Engineer: The target is a DUF4404 family protein from Methylococcaceae: MSQQKLNDVIHELKNQIASLEVSDAQAKQKLQSLVEGLEEKLRSPADAGHHHGLVEEVRDSVEHFEVEHPRITAILNDLMMTLSNMGI

The starting minibinder is: SREKAKKLIKKKAEEFEEEIKKFVKENPGLSVAEVIKYFAEKVAEKARKEIKVSPDFLLRHAMFSVYEVLKKIKNQ

Modelled complex:
């Protein structure tokens, strides 16, 4: 259930990355790093250090995207809640 | 400014720490997301009286602040 929600968020992020303009290269790289981290979370779900690092990366990404990217921000909010349910 | 707003929201969430502890203890069947949503709405309501930011900004940062309070509680 949480694993399926995480997969859904990864898919949504990949769609947003594909939709970003070429001029948004730093934004693409930030989301690509997050997607890679989430894919590693799926492979190693019990790694608490990685989990905590992902939560911090999500927060940092929200701060980056919240002014000009409301849809990406909404996806990141969903991701934050999903990660919270998997462990504090 | 947004930074002042975030600091105020964090402070308001921290004021709920004891209530959050009690609520979690009394409601062991609730998910973490349900607890965060419940208290984030309360935090946002109190913070709205003191700052003017969008409702989405208020709720989003209230949720992050409640998450941090829960993390603090878990680490005790």
């Amino acid at each position: 259930m949480s694993q399926q929600k995480l997969n859904d968020v990864i898919h949504e992020l990949k769609n947003q990355i594909a939709s970003l303009e070429v001029s948004d290269a730093q934004a693409k790289q930030k989301l690509q790093s997050l997607v890679e981290g989430l894919e590693e979370k799926l492979r190693s779900p019990a790694d608490a250090g990685h989990h905590h690092g992902l939560v911090e990366e999500v927060r940092d990404s929200v701060e980056h995207f919240e002014v000009e990217h409301p849809r990406i921000t909404a996806i990141l909010n969903d991701l934050m809640m999903t990660l919270s349910n998997m462990g504090i | 400014s947004r930074e002042k707003a975030k600091k105020l929201i964090k402070k308001k969430a921290e004021e709920f720490e004891e209530e959050i502890k009690k609520f979690v203890k009394e409601n062991p069947g609730l998910s973490v997301a349900e607890v965060i949503k419940y208290f984030a709405e309360k935090v946002a309501e109190k913070a709205r009286k003191e700052i003017k930011v969008s409702p989405d900004f208020l709720l989003r940062h209230a949720m992050f602040s409640v998450y941090e309070v829960l993390k603090k509680i878990k680490n005790q």

Analyst: Every structure and binding outcome here is a computer prediction, and none is a measurement.

Engineer: What happens with H61→N, in the binder's third helix?

Analyst: Predicted binding is much weaker. H61 hydrogen-bonds to the target's E66, and with asparagine the model cannot place the binder reliably. The shorter side chain may fall short of that glutamate. The starting design remains the baseline.

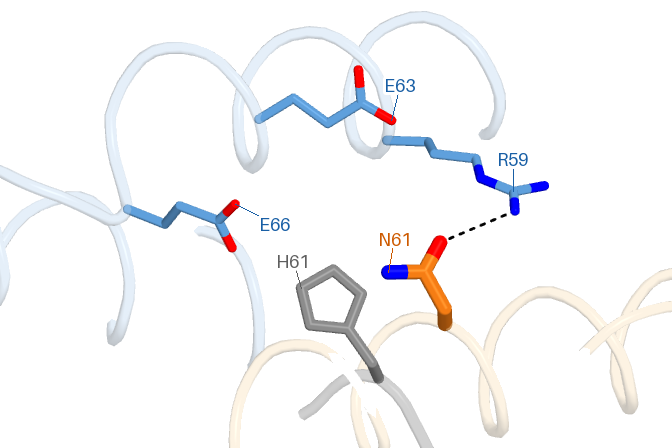
H61→N near target R59, E63 and E66, with the old side chain gray, the new one orange and target residues blue. Only one of the repeated predictions is pictured each time, with dashes for its possible hydrogen bonds; the text follows the consensus of the predictions, so the two can differ.

Engineer: And R2→L/R60→Y?

Analyst: This is a far poorer predicted binder, with no dependable bound structure. R2, in the first helix, only grazes target V67. R60, in the third, lies against target V62, T73 and N77 and forms a salt bridge with E66. Tyrosine cannot supply that charge, making it the likelier culprit, though the changes aren't separated.

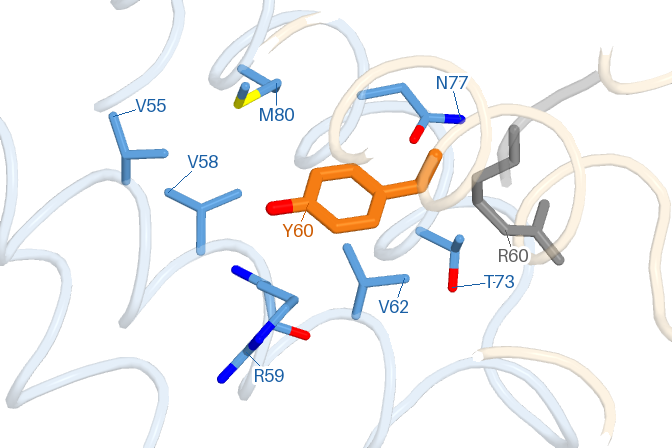
R60→Y among target V55, V58, R59, V62, T73, N77 and M80.

Engineer: How about K71→F, further along the third helix?

Analyst: Predicted affinity is about the same. The lysine touches target I88, and phenylalanine reaches H52 as well. Binder Y67 gains a hydrogen bond to H52, but binder A33 and E68 lose contact with target M81 and R59, respectively. Gains and losses may cancel, and the baseline stays.

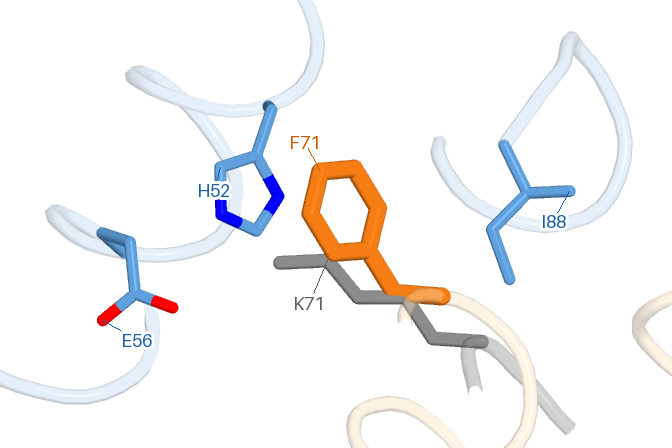
K71→F beside target H52, E56 and I88.

Engineer: What does F64→R/K71→V do?

Analyst: By the model, it is far less likely to bind. F64, in the middle of the third helix, rests on the target's nonpolar V62 and M80, while K71 meets I88. The variant's placement is uncertain, but a charge in that greasy patch, close to target R59, is plausibly costly. Valine's share is unknown.

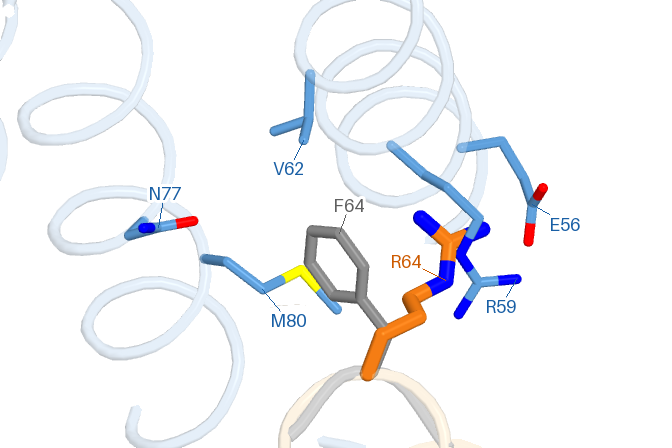
F64→R, laid onto the earlier design's pose, with target E56, R59, V62, N77 and M80.

Engineer: Next is A33→G/F64→Y.

Analyst: Predicted affinity decreases sharply, and no reliable complex emerges. A33, in the second helix, contacts target M81 and hydrogen-bonds to N85 through its backbone. Glycine removes the methyl group and tends to loosen helices, while tyrosine brings a polar hydroxyl toward target V62 and M80. Either could hurt.

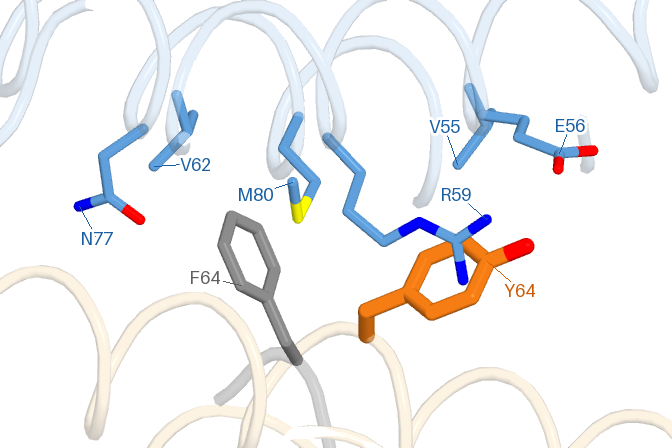
F64→Y with target V55, E56, R59, V62, N77 and M80.

Engineer: What about K71→Y?

Analyst: Predicted binding is stronger, and this becomes the baseline. Where lysine meets only I88, tyrosine spans target H52 and I88. Binder Y67 also hydrogen-bonds to H52, and binder F64 and K37 reach V58 and M81, respectively, though some other contacts lapse. Phenylalanine touches the same partners without a gain, so the hydroxyl may matter, but the contacts don't show how.

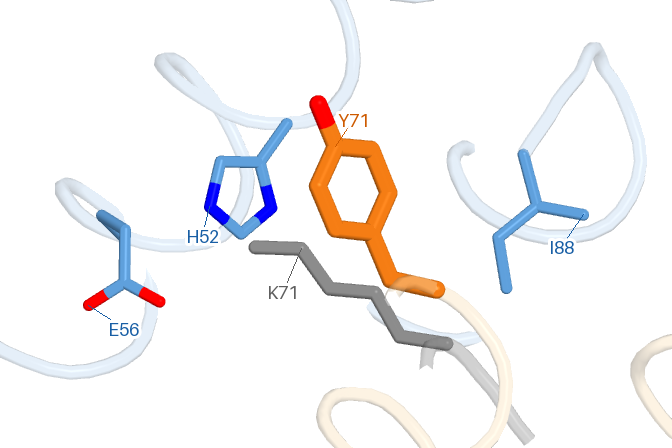
K71→Y next to target H52, E56 and I88.

Engineer: From there, R60→L/M63→F?

Analyst: The pair is predicted to weaken binding greatly, leaving the binder's position unresolved. Leucine cannot reproduce R60's salt bridge with target E66. One helical turn away, a rigid ring replaces the flexible methionine lying against target M81. Lost charge, crowding or both could be responsible.

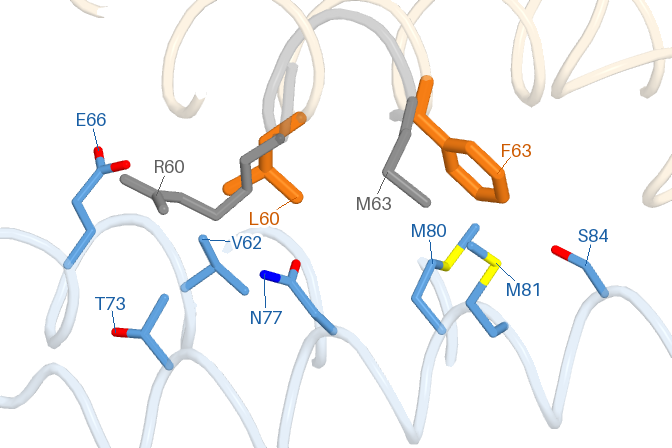
R60→L/M63→F facing target V62, E66, T73, N77, M80, M81 and S84.

Engineer: And F64→V/E68→W?

Analyst: It is a much poorer predicted binder, without a trustworthy pose. In the baseline, F64 covers target V58, R59, V62 and M80, probably too broad a patch for valine. Tryptophan removes E68's negative charge near target E56 but adds considerable bulk. Their effects can't be told apart.

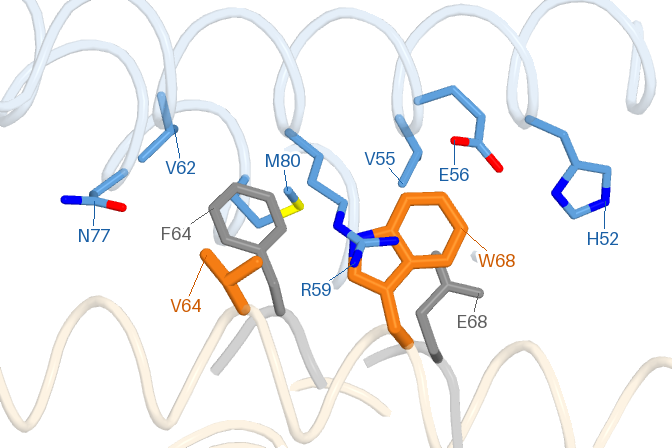
F64→V/E68→W with target H52, V55, E56, R59, V62, N77 and M80.

Engineer: How does S65→D fare, also in the third helix?

Analyst: Predicted affinity increases, so D65 joins Y71 in the baseline. Serine hardly reaches target R59, whereas aspartate forms a salt bridge with it. That charge pairing is the likely benefit. Binder R60 also regains target N77, and binder E68 replaces Y67 in hydrogen-bonding to H52.

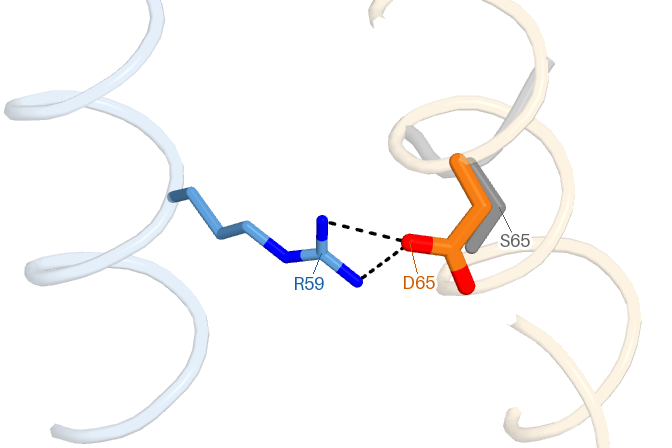
S65→D beside target R59.

Engineer: What about V32→H, in the second helix?

Analyst: Predicted binding is essentially unchanged, so valine stays. Both residues sit against target S84 and I88 and make a backbone hydrogen bond to N85. Histidine adds a bond to the backbone of S84, but that may only repay the water a polar group gives up on binding.

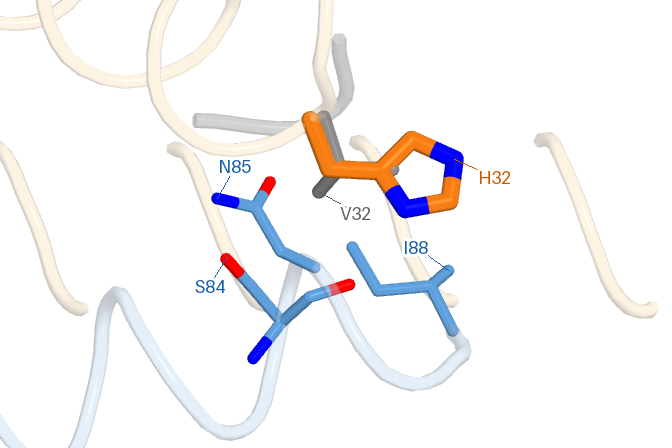
V32→H near target S84, N85 and I88.

Engineer: Then F64→Y/Y71→S?

Analyst: By the model, this design is less likely to bind. Y64 keeps most of phenylalanine's partners but loses target V55. S71 hydrogen-bonds to H52 and still touches I88, with much less surface than a ring offers. The binder's second helix also loses contacts with M81 and N85. Neither change can take the blame alone.

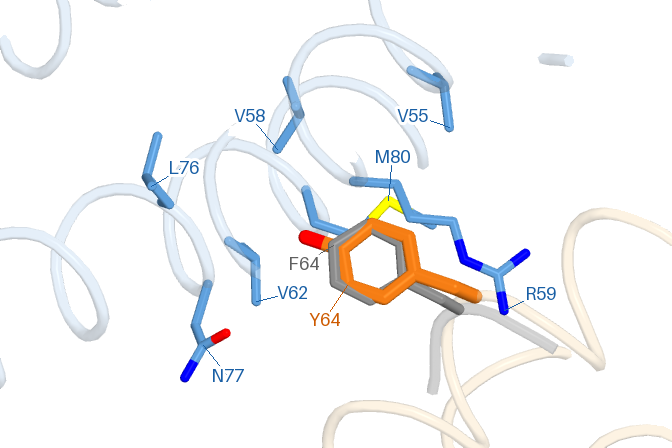
F64→Y amid target V55, V58, R59, V62, L76, N77 and M80.

Engineer: And Y71→A/N75→I, toward the binder's tail?

Analyst: Predicted binding is weaker. Alanine keeps target I88 but no longer reaches H52. N75 hydrogen-bonds to the backbone of I88, which isoleucine's side chain cannot do, and I75 finds no lasting partner. Both losses could contribute.

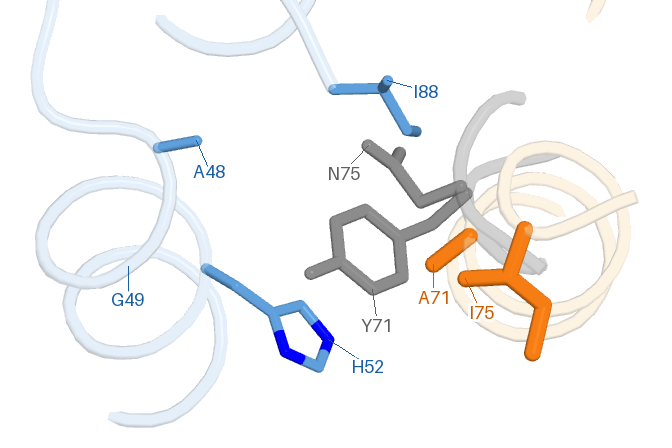
Y71→A/N75→I with target A48, G49, H52 and I88.

Engineer: What comes of R60→Y/D65→Q?

Analyst: Predicted affinity falls steeply, and the model settles on no clear arrangement. The baseline pairs R60 with target E66 and D65 with target R59. Both replacements are neutral, so neither salt bridge can form, a likely reason for the drop.

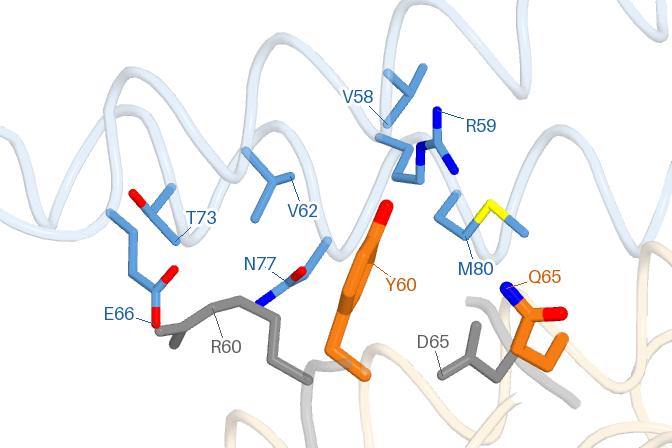
R60→Y/D65→Q with target V58, R59, V62, E66, T73, N77 and M80.

Engineer: How about E68→D, which keeps the charge?

Analyst: That makes a poorer predicted binder. Glutamate hydrogen-bonds to target H52. The shorter aspartate gives that up and forms a salt bridge with R59, while staying near the like-charged E56. Binder Y67 picks up the bond to H52, apparently without compensating. Since binder D65 already engages R59, another partner there may add little.

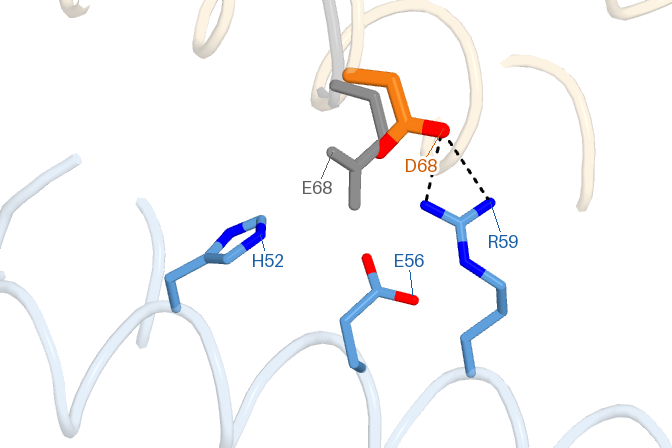
E68→D among target H52, E56 and R59.

Engineer: And F64→K by itself?

Analyst: It is predicted to weaken binding severely, with no credible docking. F64 nestles among target V55, V58, R59, V62 and M80. Lysine lacks the ring's broad nonpolar face and would bring positive charge near R59. This single change suggests the patch needs a hydrophobic partner.

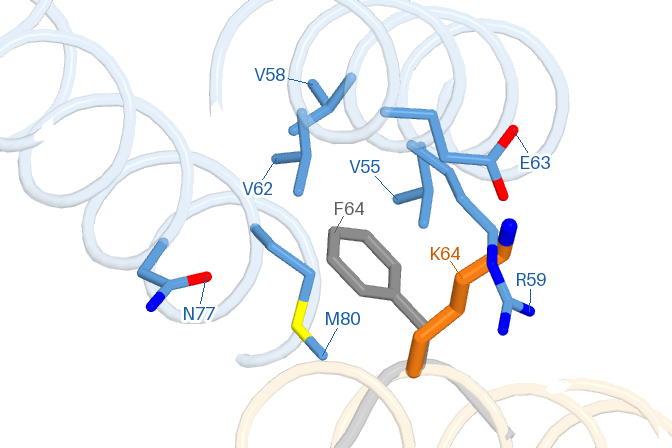
F64→K, laid onto the earlier design's pose, with target V55, V58, R59, V62, E63, N77 and M80.

Engineer: What does I36→H/K37→Q do in the second helix?

Analyst: It yields a better predicted binder, and both changes enter the baseline. I36 leans on target M80 and M81, whereas histidine hydrogen-bonds to S84. Glutamine only brushes M81, which K37 lies against. Binder K74 gains a bond to the backbone of I88, while A33 loses its backbone bond to N85. The new polar contacts may outweigh the losses, but neither change earns the credit alone.

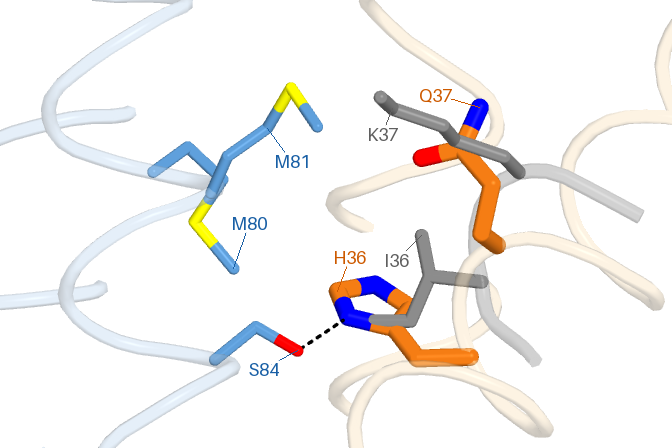
I36→H/K37→Q facing target M80, M81 and S84.

Engineer: What about K6→Q, in the first helix?

Analyst: Predicted affinity holds roughly level, and lysine stays. Its salt bridge with target E63 becomes a hydrogen bond to the same residue. A neutral polar partner seems sufficient here.

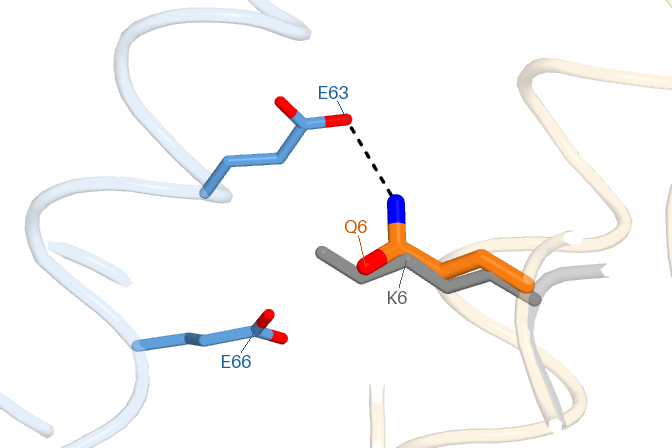
K6→Q near target E63 and E66.

Engineer: And R60→N alone?

Analyst: Predicted binding is far weaker. Asparagine touches and hydrogen-bonds to target N77, but loses V62, T73 and the salt bridge with E66. Arginine's reach and charge both appear to matter, consistent with the earlier designs that replace it.

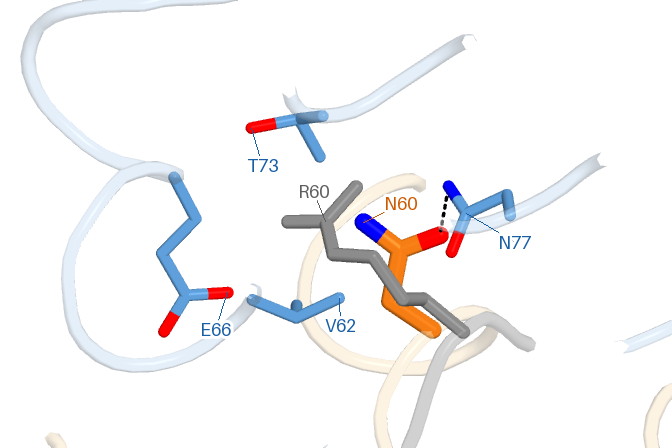
R60→N with target V62, E66, T73 and N77.

Engineer: What happens with E68→R?

Analyst: The model makes it much less likely to bind. Arginine turns the repulsion from target E56 into a salt bridge, but loses H52 and presses against the positively charged R59. Binder K6 also loses its bridge to E63. As with aspartate, a new salt bridge doesn't seem to replace the hold on H52.

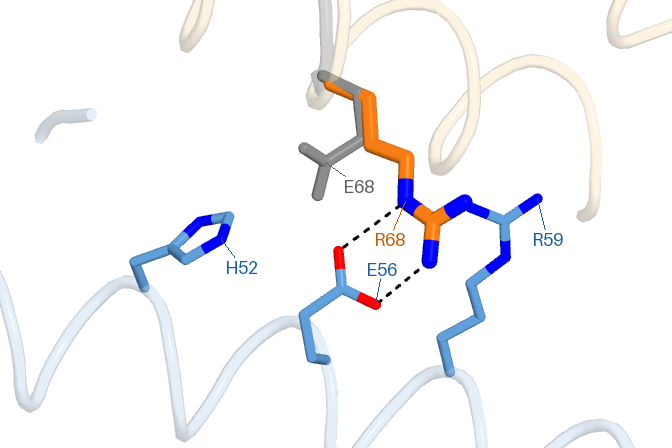
E68→R beside target H52, E56 and R59.

Engineer: Which design comes out best overall?

Analyst: The one carrying I36→H/K37→Q/S65→D/K71→Y. It is a far better predicted binder than the start, with a confidently modelled interface: SREKAKKLIKKKAEEFEEEIKKFVKENPGLSVAEVHQYFAEKVAEKARKEIKVSPDFLLRHAMFDVYEVLYKIKNQ

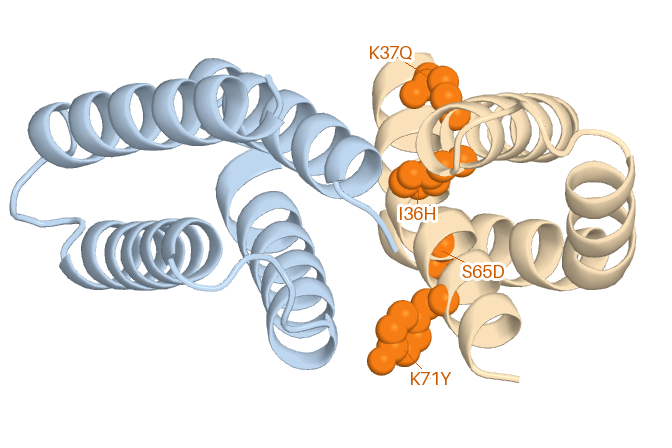
The final complex, with the target pale blue, the binder pale orange and side chains that differ from the start as orange spheres.

Engineer: So what does this target want from a binder?

Analyst: The predictions favor an interface carried by the binder's third helix. They favor phenylalanine at 64, against target V58, V62 and M80, with Y67 covering V55 and M80. Beside it, they favor arginine at 60 and histidine at 61 for target E66, and aspartate at 65 for target R59. Further along, glutamate at 68 reaches target H52, and tyrosine at 71 spans H52 and I88.

In the second helix, they favor H36, bonded to target S84, together with Q37. Binder positions 6 and 32 tolerate the polar substitutes tried.

They argue against putting positive charge at 64, shortening or neutralizing R60, swapping H61 for asparagine, and shortening E68 or reversing its charge. An added hydrogen bond or salt bridge is no guarantee of stronger predicted binding, especially when it displaces an existing contact.